How does a binder grip a surface where greasy side chains and exposed backbone lie among charges? This site on a bacterial FeoA family protein poses that problem: its strands and a neighbouring helix offer leucines, isoleucines and hydrogen-bonding groups, bordered by arginines and aspartates. The binder is a nanobody. All structures and binding effects here are computed, not measured.

Target: MKKLNELQAGNVGKVQSIGGDVHFQSRITSIGLTPGSIVEIVQNKRKRPLLIYSRDSLIAINRKDAELIEMKGN

Starting nanobody: QVQLVESGGGMVQPGGSLRLSCAASGFTFSDHEMSWVRRAPGKGPEWVSTISEDGSYKSYAESVEGRFTISRDNAKNTLYLQMNSLKPEDTALYYCAKLDLKDGVGVLDYWGQGTQVTVSS

Predicted structure:
Amino acid sequence: MKKLNELQAGNVGKVQSIGGDVHFQSRITSIGLTPGSIVEIVQNKRKRPLLIYSRDSLIAINRKDAELIEMKGN
Amino acid sequence: QVQLVESGGGMVQPGGSLRLSCAASGFTFSDHEMSWVRRAPGKGPEWVSTISEDGSYKSYAESVEGRFTISRDNAKNTLYLQMNSLKPEDTALYYCAKLDLKDGVGVLDYWGQGTQVTVSS
């Protein structure tokens, strides 16, 4: 099972689970990212926040926090 | 109050060029990464390009790489997009967007009216 930060630009995936503490989970949910969400990786470069597309929104997530988001296999 | 005002759009033929500008006010422009985002009719937002605070890092969507150049002038609080070799597929309303990460997560915020780019023969 891959983490969100391990997907490459152009990859499309589905969120399996969101880890981290309650504060982080609340923030991620408030911007519209939940288990079952379909995401497309728009940009994933070293030392840069991940930029993803989901549900008509462009979302930025720092790389360390993207490690807390598990993606469904393949 | 944050304001982003886009300008420089217009109608051009395929292969033409346009230079878009975004005048920023209401925040410390040089402290923020800036992006261009576009919306074609009936479509969701498409990220186009991002530039770092000091301009040292630039990135582009694959569909525009090699044709578009993002730049900024922090002394004038202005963001630019030079668009060359324009294609009909580039037709869209173009917005500048400010990137704000709060606790490592955020959305690209666009507050302007956008500037229309139309590429047709």

Numbering runs sequentially along each chain, without an antibody scheme. At the start, the binder's CDR3 loop follows the target strand around Ala60 and reaches the helix at Arg27, while its framework covers target Leu58. Each variant is made from, and compared with, the template, meaning the best design so far.

## Variant 1: G104Y

What happens when G104Y puts a large ring into CDR3?

Prediction: Computed binding goes down. Tyr104 lies against target His23, Phe24, Arg27 and Asp65, but the backbone hydrogen bond between Gly104 and target Asn62 disappears. The added packing apparently cannot replace the close backbone approach that glycine allows.

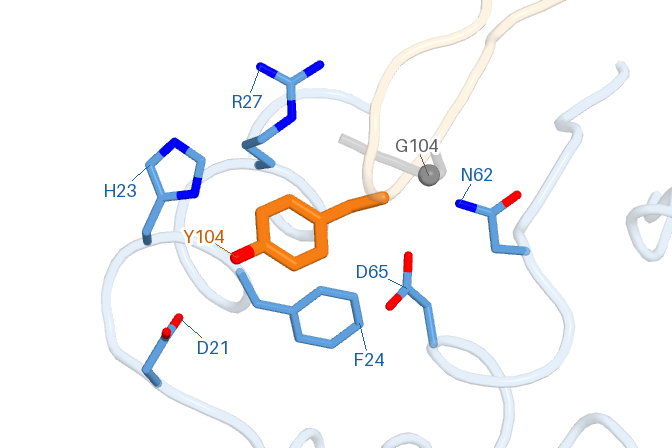
G104Y, with the old residue in gray, the new in orange, and target residues including His23, Phe24 and Asn62 in blue. Here and below, any dashes link polar atoms that lie close in one sampled model; the text follows the consensus of the predictions, so the two can differ.

## Variant 2: D103E/G104Y

How does that tyrosine fare beside a longer acid, in D103E/G104Y?

Prediction: The pair underperforms in silico. In the template, Asp103 rests on target Arg27 and Gly104 bonds to target Asn62. The variant cannot be placed reliably, so its contacts offer no explanation.

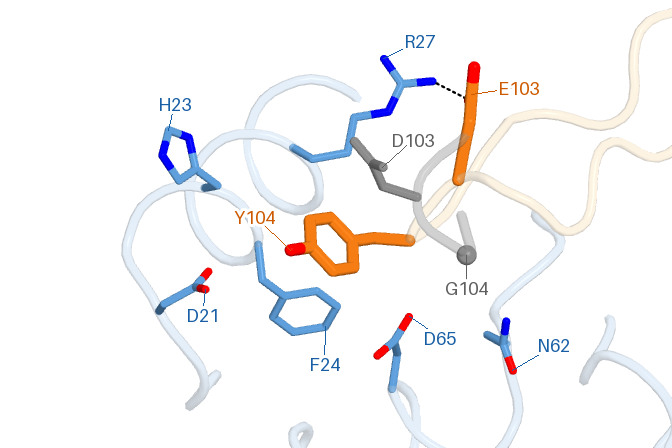
D103E/G104Y near target His23, Arg27 and Asn62.

## Variant 3: L101T/G104A

What about the smaller side chains of L101T/G104A?

Prediction: Predicted binding is reduced, and the binding geometry is uncertain. Threonine may cover target Pro49 and Ala60 less well than Leu101, or even alanine may disturb the backbone bond to target Asn62.

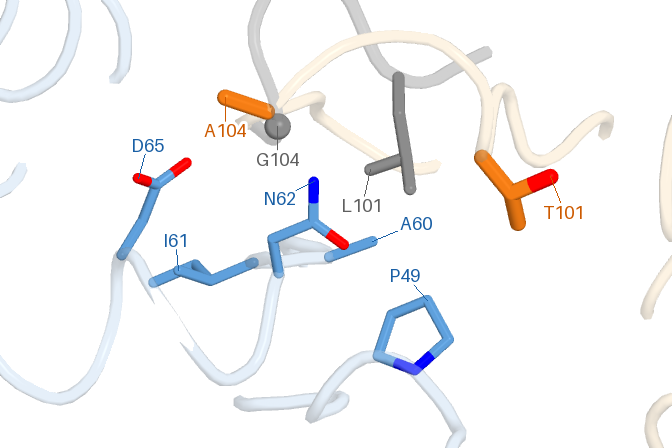
L101T/G104A near target Pro49, Ala60 and Asn62.

## Variant 4: K102E/V107L

What follows when K102E/V107L reverses a charge and enlarges a hydrophobic side chain?

Prediction: Computed binding goes up, and this becomes the template. Glu102 keeps the lysine's backbone hydrogen bond to target Arg27 and adds packing and a salt bridge. Leu107, like the valine, only grazes the target. Placing an acid beside arginine plausibly helps, though neither swap is tested alone.

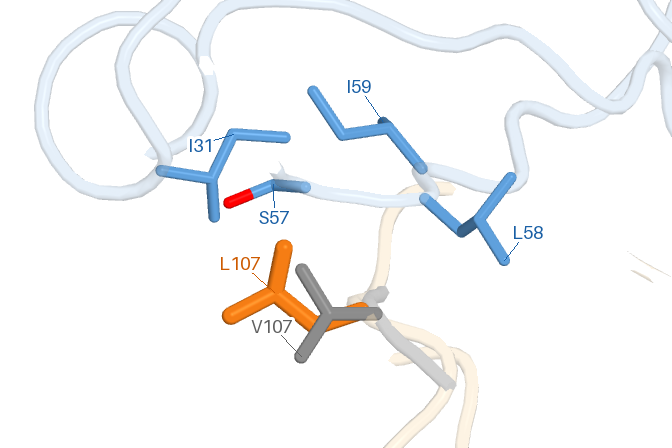
V107L near target Ile31, Ser57, Leu58 and Ile59.

## Variant 5: L101I/L108F

How does reshaping two CDR3 leucines with L101I/L108F play out?

Prediction: The change is computed to be unfavorable. Ile101 still covers target Pro49 and Ala60. Phe108 contacts target Leu51 and Leu58 but lacks the leucine's backbone bond to the latter, and binder Glu102 loses its salt bridge. The bulkier ring may push the loop out of alignment.

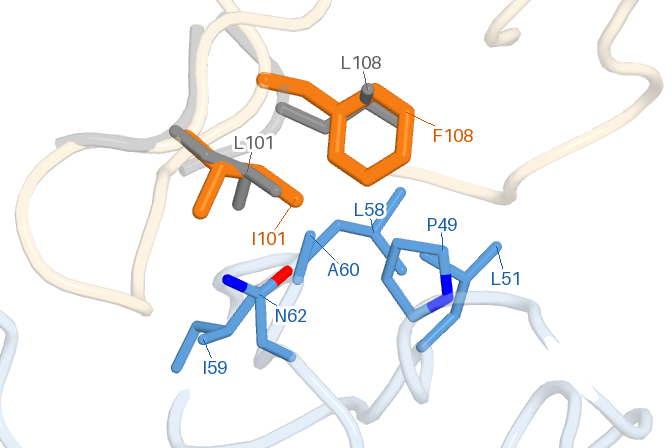
L101I/L108F near target Pro49, Leu51, Leu58 and Ala60.

## Variant 6: Y57F/G106S

What if Y57F/G106S removes a hydroxyl from CDR2 and adds one to CDR3?

Prediction: These swaps are predicted to weaken binding. Phe57 keeps target Arg48 and adds target Lys45, Ser106 retains the backbone bond to target Ala60, and binder Leu108 gains packing. However, Glu102 loses its hydrogen bond and salt bridge to target Arg27, suggesting a costly loop shift.

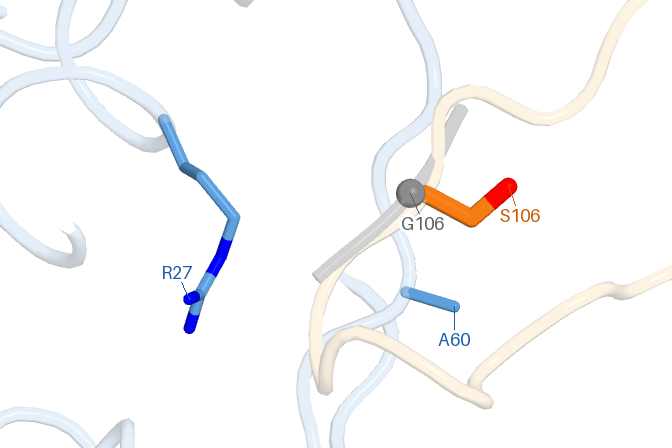
G106S near target Arg27 and Ala60.

## Variant 7: D103Y

What does trading an acid for an aromatic ring do in D103Y?

Prediction: Predicted binding is improved, and the swap joins the template. Asp103 hydrogen-bonds to target His23, whereas Tyr103 lies against both His23 and Arg27 of that helix. A broad ring probably suits their flat side-chain groups. Binder Val105 also gains packing against target Arg27, although Glu102 loses its backbone bond there and Leu101 leaves target Pro49.

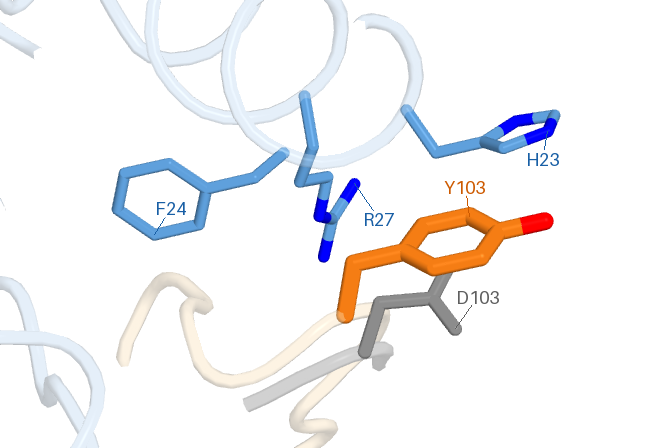
D103Y near target His23, Phe24 and Arg27.

## Variant 8: D100L/Y103M

How do the flexible hydrophobic side chains of D100L/Y103M compare?

Prediction: The variant underperforms in silico. Met103 keeps target Arg27 but loses target His23, and Leu100 finds no lasting partner where the aspartate brushed Arg27. Binder Glu102 regains its backbone bond, but losing the ring may matter more.

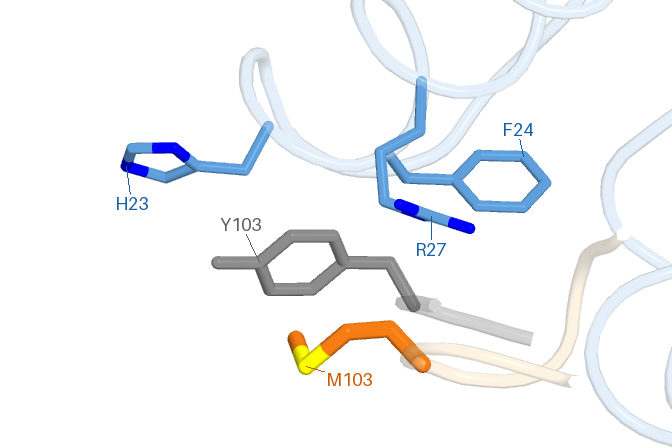
Y103M near target His23, Phe24 and Arg27.

## Variant 9: Y57W/V105I

What comes of enlarging two contact residues with Y57W/V105I?

Prediction: Computed binding goes down. Trp57 extends from target Arg48 to Gln43 and Lys45. Ile105 gains target Ile59 but gives up the valine's contact with target Phe24 and backbone bond to target Arg27. Valine may fit this hydrophobic patch better, though the tryptophan could share responsibility.

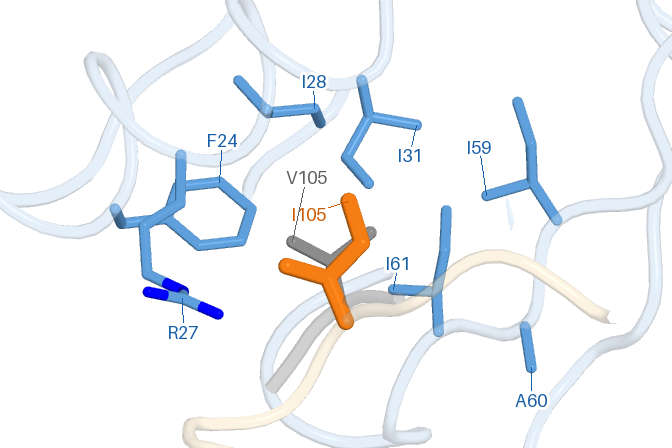
V105I near target Phe24, Arg27, Ile28, Ile31, Ile59 and Ile61.

## Variant 10: D100N/D109E

Do the conservative swaps D100N/D109E make a difference?

Prediction: The pair is computed to be favorable and is carried forward. Asn100 makes a backbone hydrogen bond to target Arg27, which the aspartate only skimmed. Binder position 109 has no lasting contact either way, and Glu102 loses its salt bridge, so the contacts explain the gain only partly.

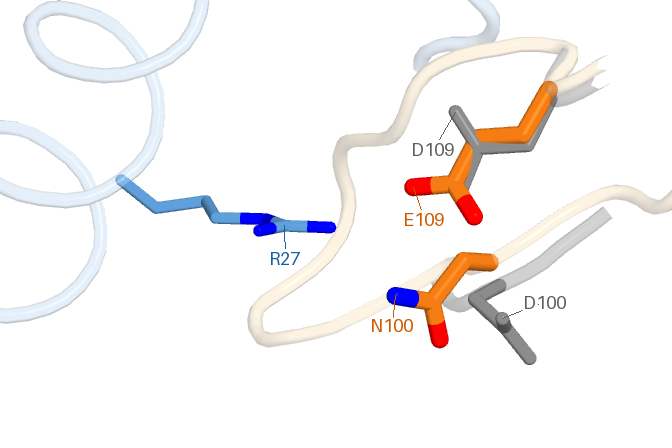
D100N/D109E shown with target Arg27.

## Variant 11: L99I/N100D

What happens when L99I/N100D restores the aspartate and reshapes its neighbour?

Prediction: Predicted binding is essentially unchanged, so the template stays. Ile99 has less contact with target Ala60 than the leucine has. Asp100 keeps the backbone bond to target Arg27, and the salt bridge from binder Glu102 returns. These effects may cancel, and the backbone bond evidently does not require asparagine.

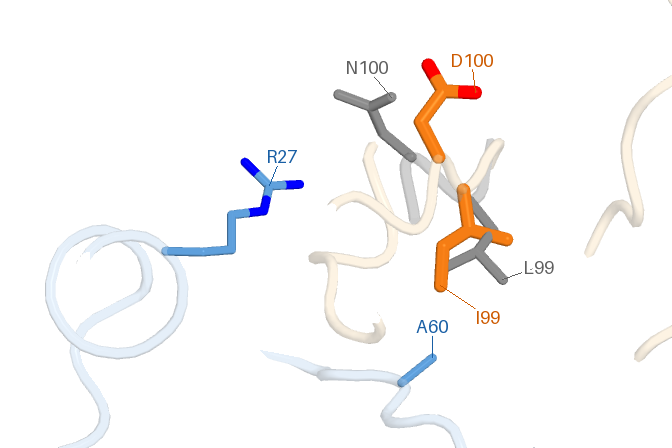
L99I/N100D near target Arg27 and Ala60.

## Variant 12: Y103A/L107I

How does Y103A/L107I fare, removing a ring and moving a branch?

Prediction: Predicted binding is reduced. Ala103 loses target His23 and Arg27 and merely grazes target Asp65, while Ile107 loosens the contact that Leu107 now makes with target Ile31. Binder Asn100 also loses its backbone bond, and Val105 leaves target Phe24. A poorer hold on the helix is the likely cause.

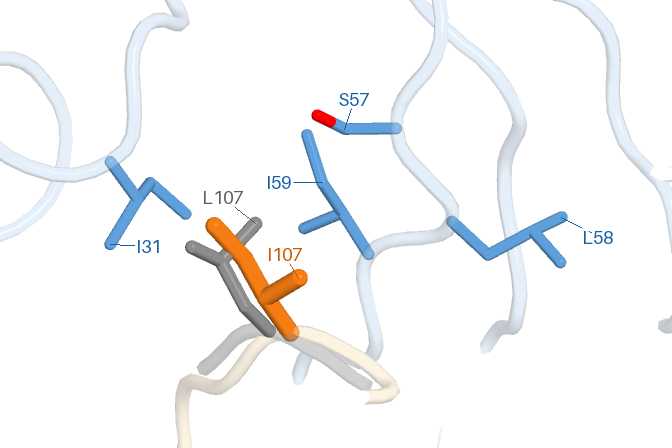
L107I near target Ile31, Leu58 and Ile59.

## Variant 13: G104D/V105L

What does G104D/V105L do in the middle of CDR3?

Prediction: Computed binding goes down sharply, and no dependable arrangement emerges. Aspartate may disrupt the glycine's backbone bond to target Asn62 or repel target Asp65. Leucine may also crowd the valine's place among target Phe24, Ile28, Ile31 and Ile61.

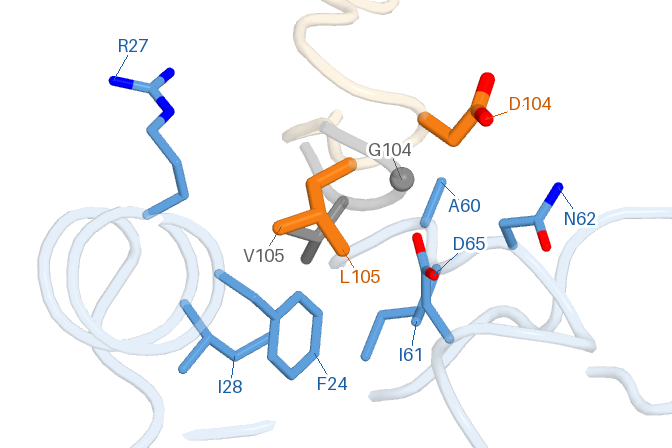
G104D/V105L near target Phe24, Ile28, Ile61, Asn62 and Asp65.

## Variant 14: H32Y/L101M

What results from changing CDR1 and CDR3 together with H32Y/L101M?

Prediction: The variant outperforms the template in silico and replaces it. Met101 reaches target Pro49 as well as Ala60, where the leucine now covers only Ala60. Its flexible, unbranched chain may follow this surface better. Neither residue at binder position 32 makes lasting contact, though an indirect contribution remains possible.

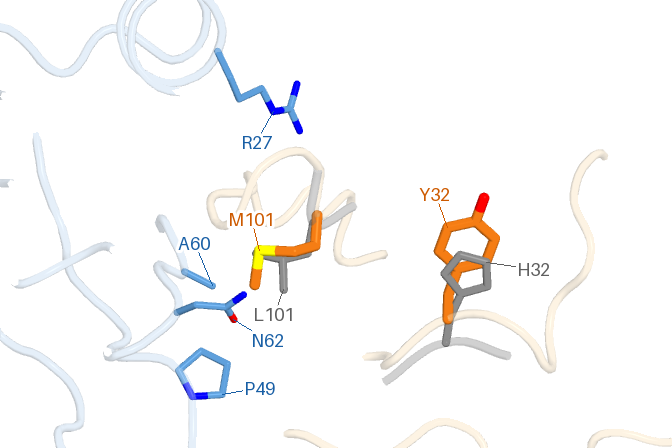
H32Y/L101M shown with target Arg27, Pro49, Ala60 and Asn62.

## Variant 15: G106M

And what does methionine do in G106M?

Prediction: This swap is predicted to weaken binding greatly. Gly106 pairs its backbone with target Ala60, whereas the variant has no trustworthy placement. There is probably too little room for a long side chain, although the smaller serine kept that bond.

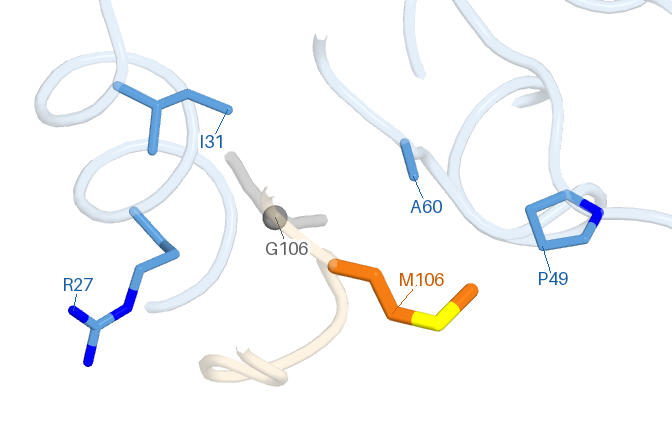
G106M near target Arg27, Ile31, Pro49 and Ala60.

## Variant 16: D31S/E53Q

What is the effect of removing acids from CDR1 and CDR2 with D31S/E53Q?

Prediction: Computed binding is about the same, and the template is kept. Neither position engages the target consistently before or after, which fits the neutral result.

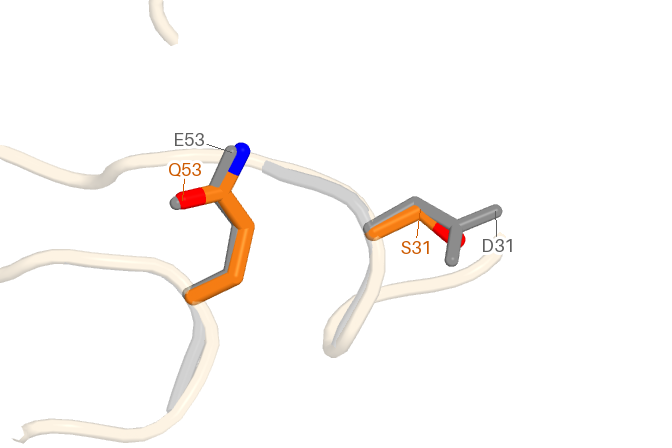
D31S/E53Q, with no target residue near enough to be drawn.

## What does this target want from a binder?

The best design is variant 14, which carries H32Y/D100N/L101M/K102E/D103Y/V107L/D109E. Its predicted binding is far better than that of the starting nanobody.

Final nanobody: QVQLVESGGGMVQPGGSLRLSCAASGFTFSDYEMSWVRRAPGKGPEWVSTISEDGSYKSYAESVEGRFTISRDNAKNTLYLQMNSLKPEDTALYYCAKLNMEYGVGLLEYWGQGTQVTVSS

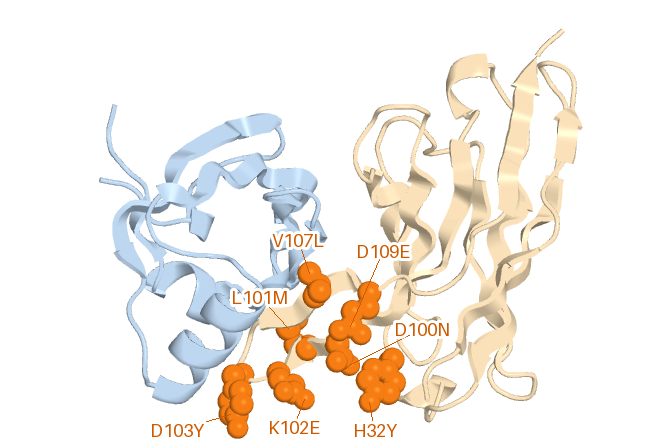
The final complex, with the target pale blue, the binder pale orange and the side chains that differ from the start as orange spheres.

The predictions favor a CDR3 that pairs backbone to backbone with the target: binder Gly104, Gly106 and Leu108 bond to target Asn62, Ala60 and Leu58, respectively. Between the glycines, compact Val105 sits among target Phe24, Ile28, Ile31 and Ile61.

Around this core, they favor an aromatic side chain at binder position 103 against target His23 and Arg27, the only gain traced to a single swap. Flexible Met101, hydrophobic Leu107, and polar Asn100 and Glu102 also appear to suit the binder, though each arrives with a second swap. A salt bridge to target Arg27 seems optional, since the final design lacks it.

Outside CDR3, binder Val37, Pro45 and Trp47 surround target Leu58, while binder Glu33 and Arg39 form salt bridges with target Arg48 and Asp56. These positions are never varied, so their importance is inferred from the structure alone.

Above all, the predictions argue against adding side chains at binder positions 104 and 106. With less certainty, they also disfavor enlarging Val105 or Leu108 and replacing Tyr57 or Tyr103. On this target, extra packing is predicted to be a poor trade when it costs the backbone pairing along the strand.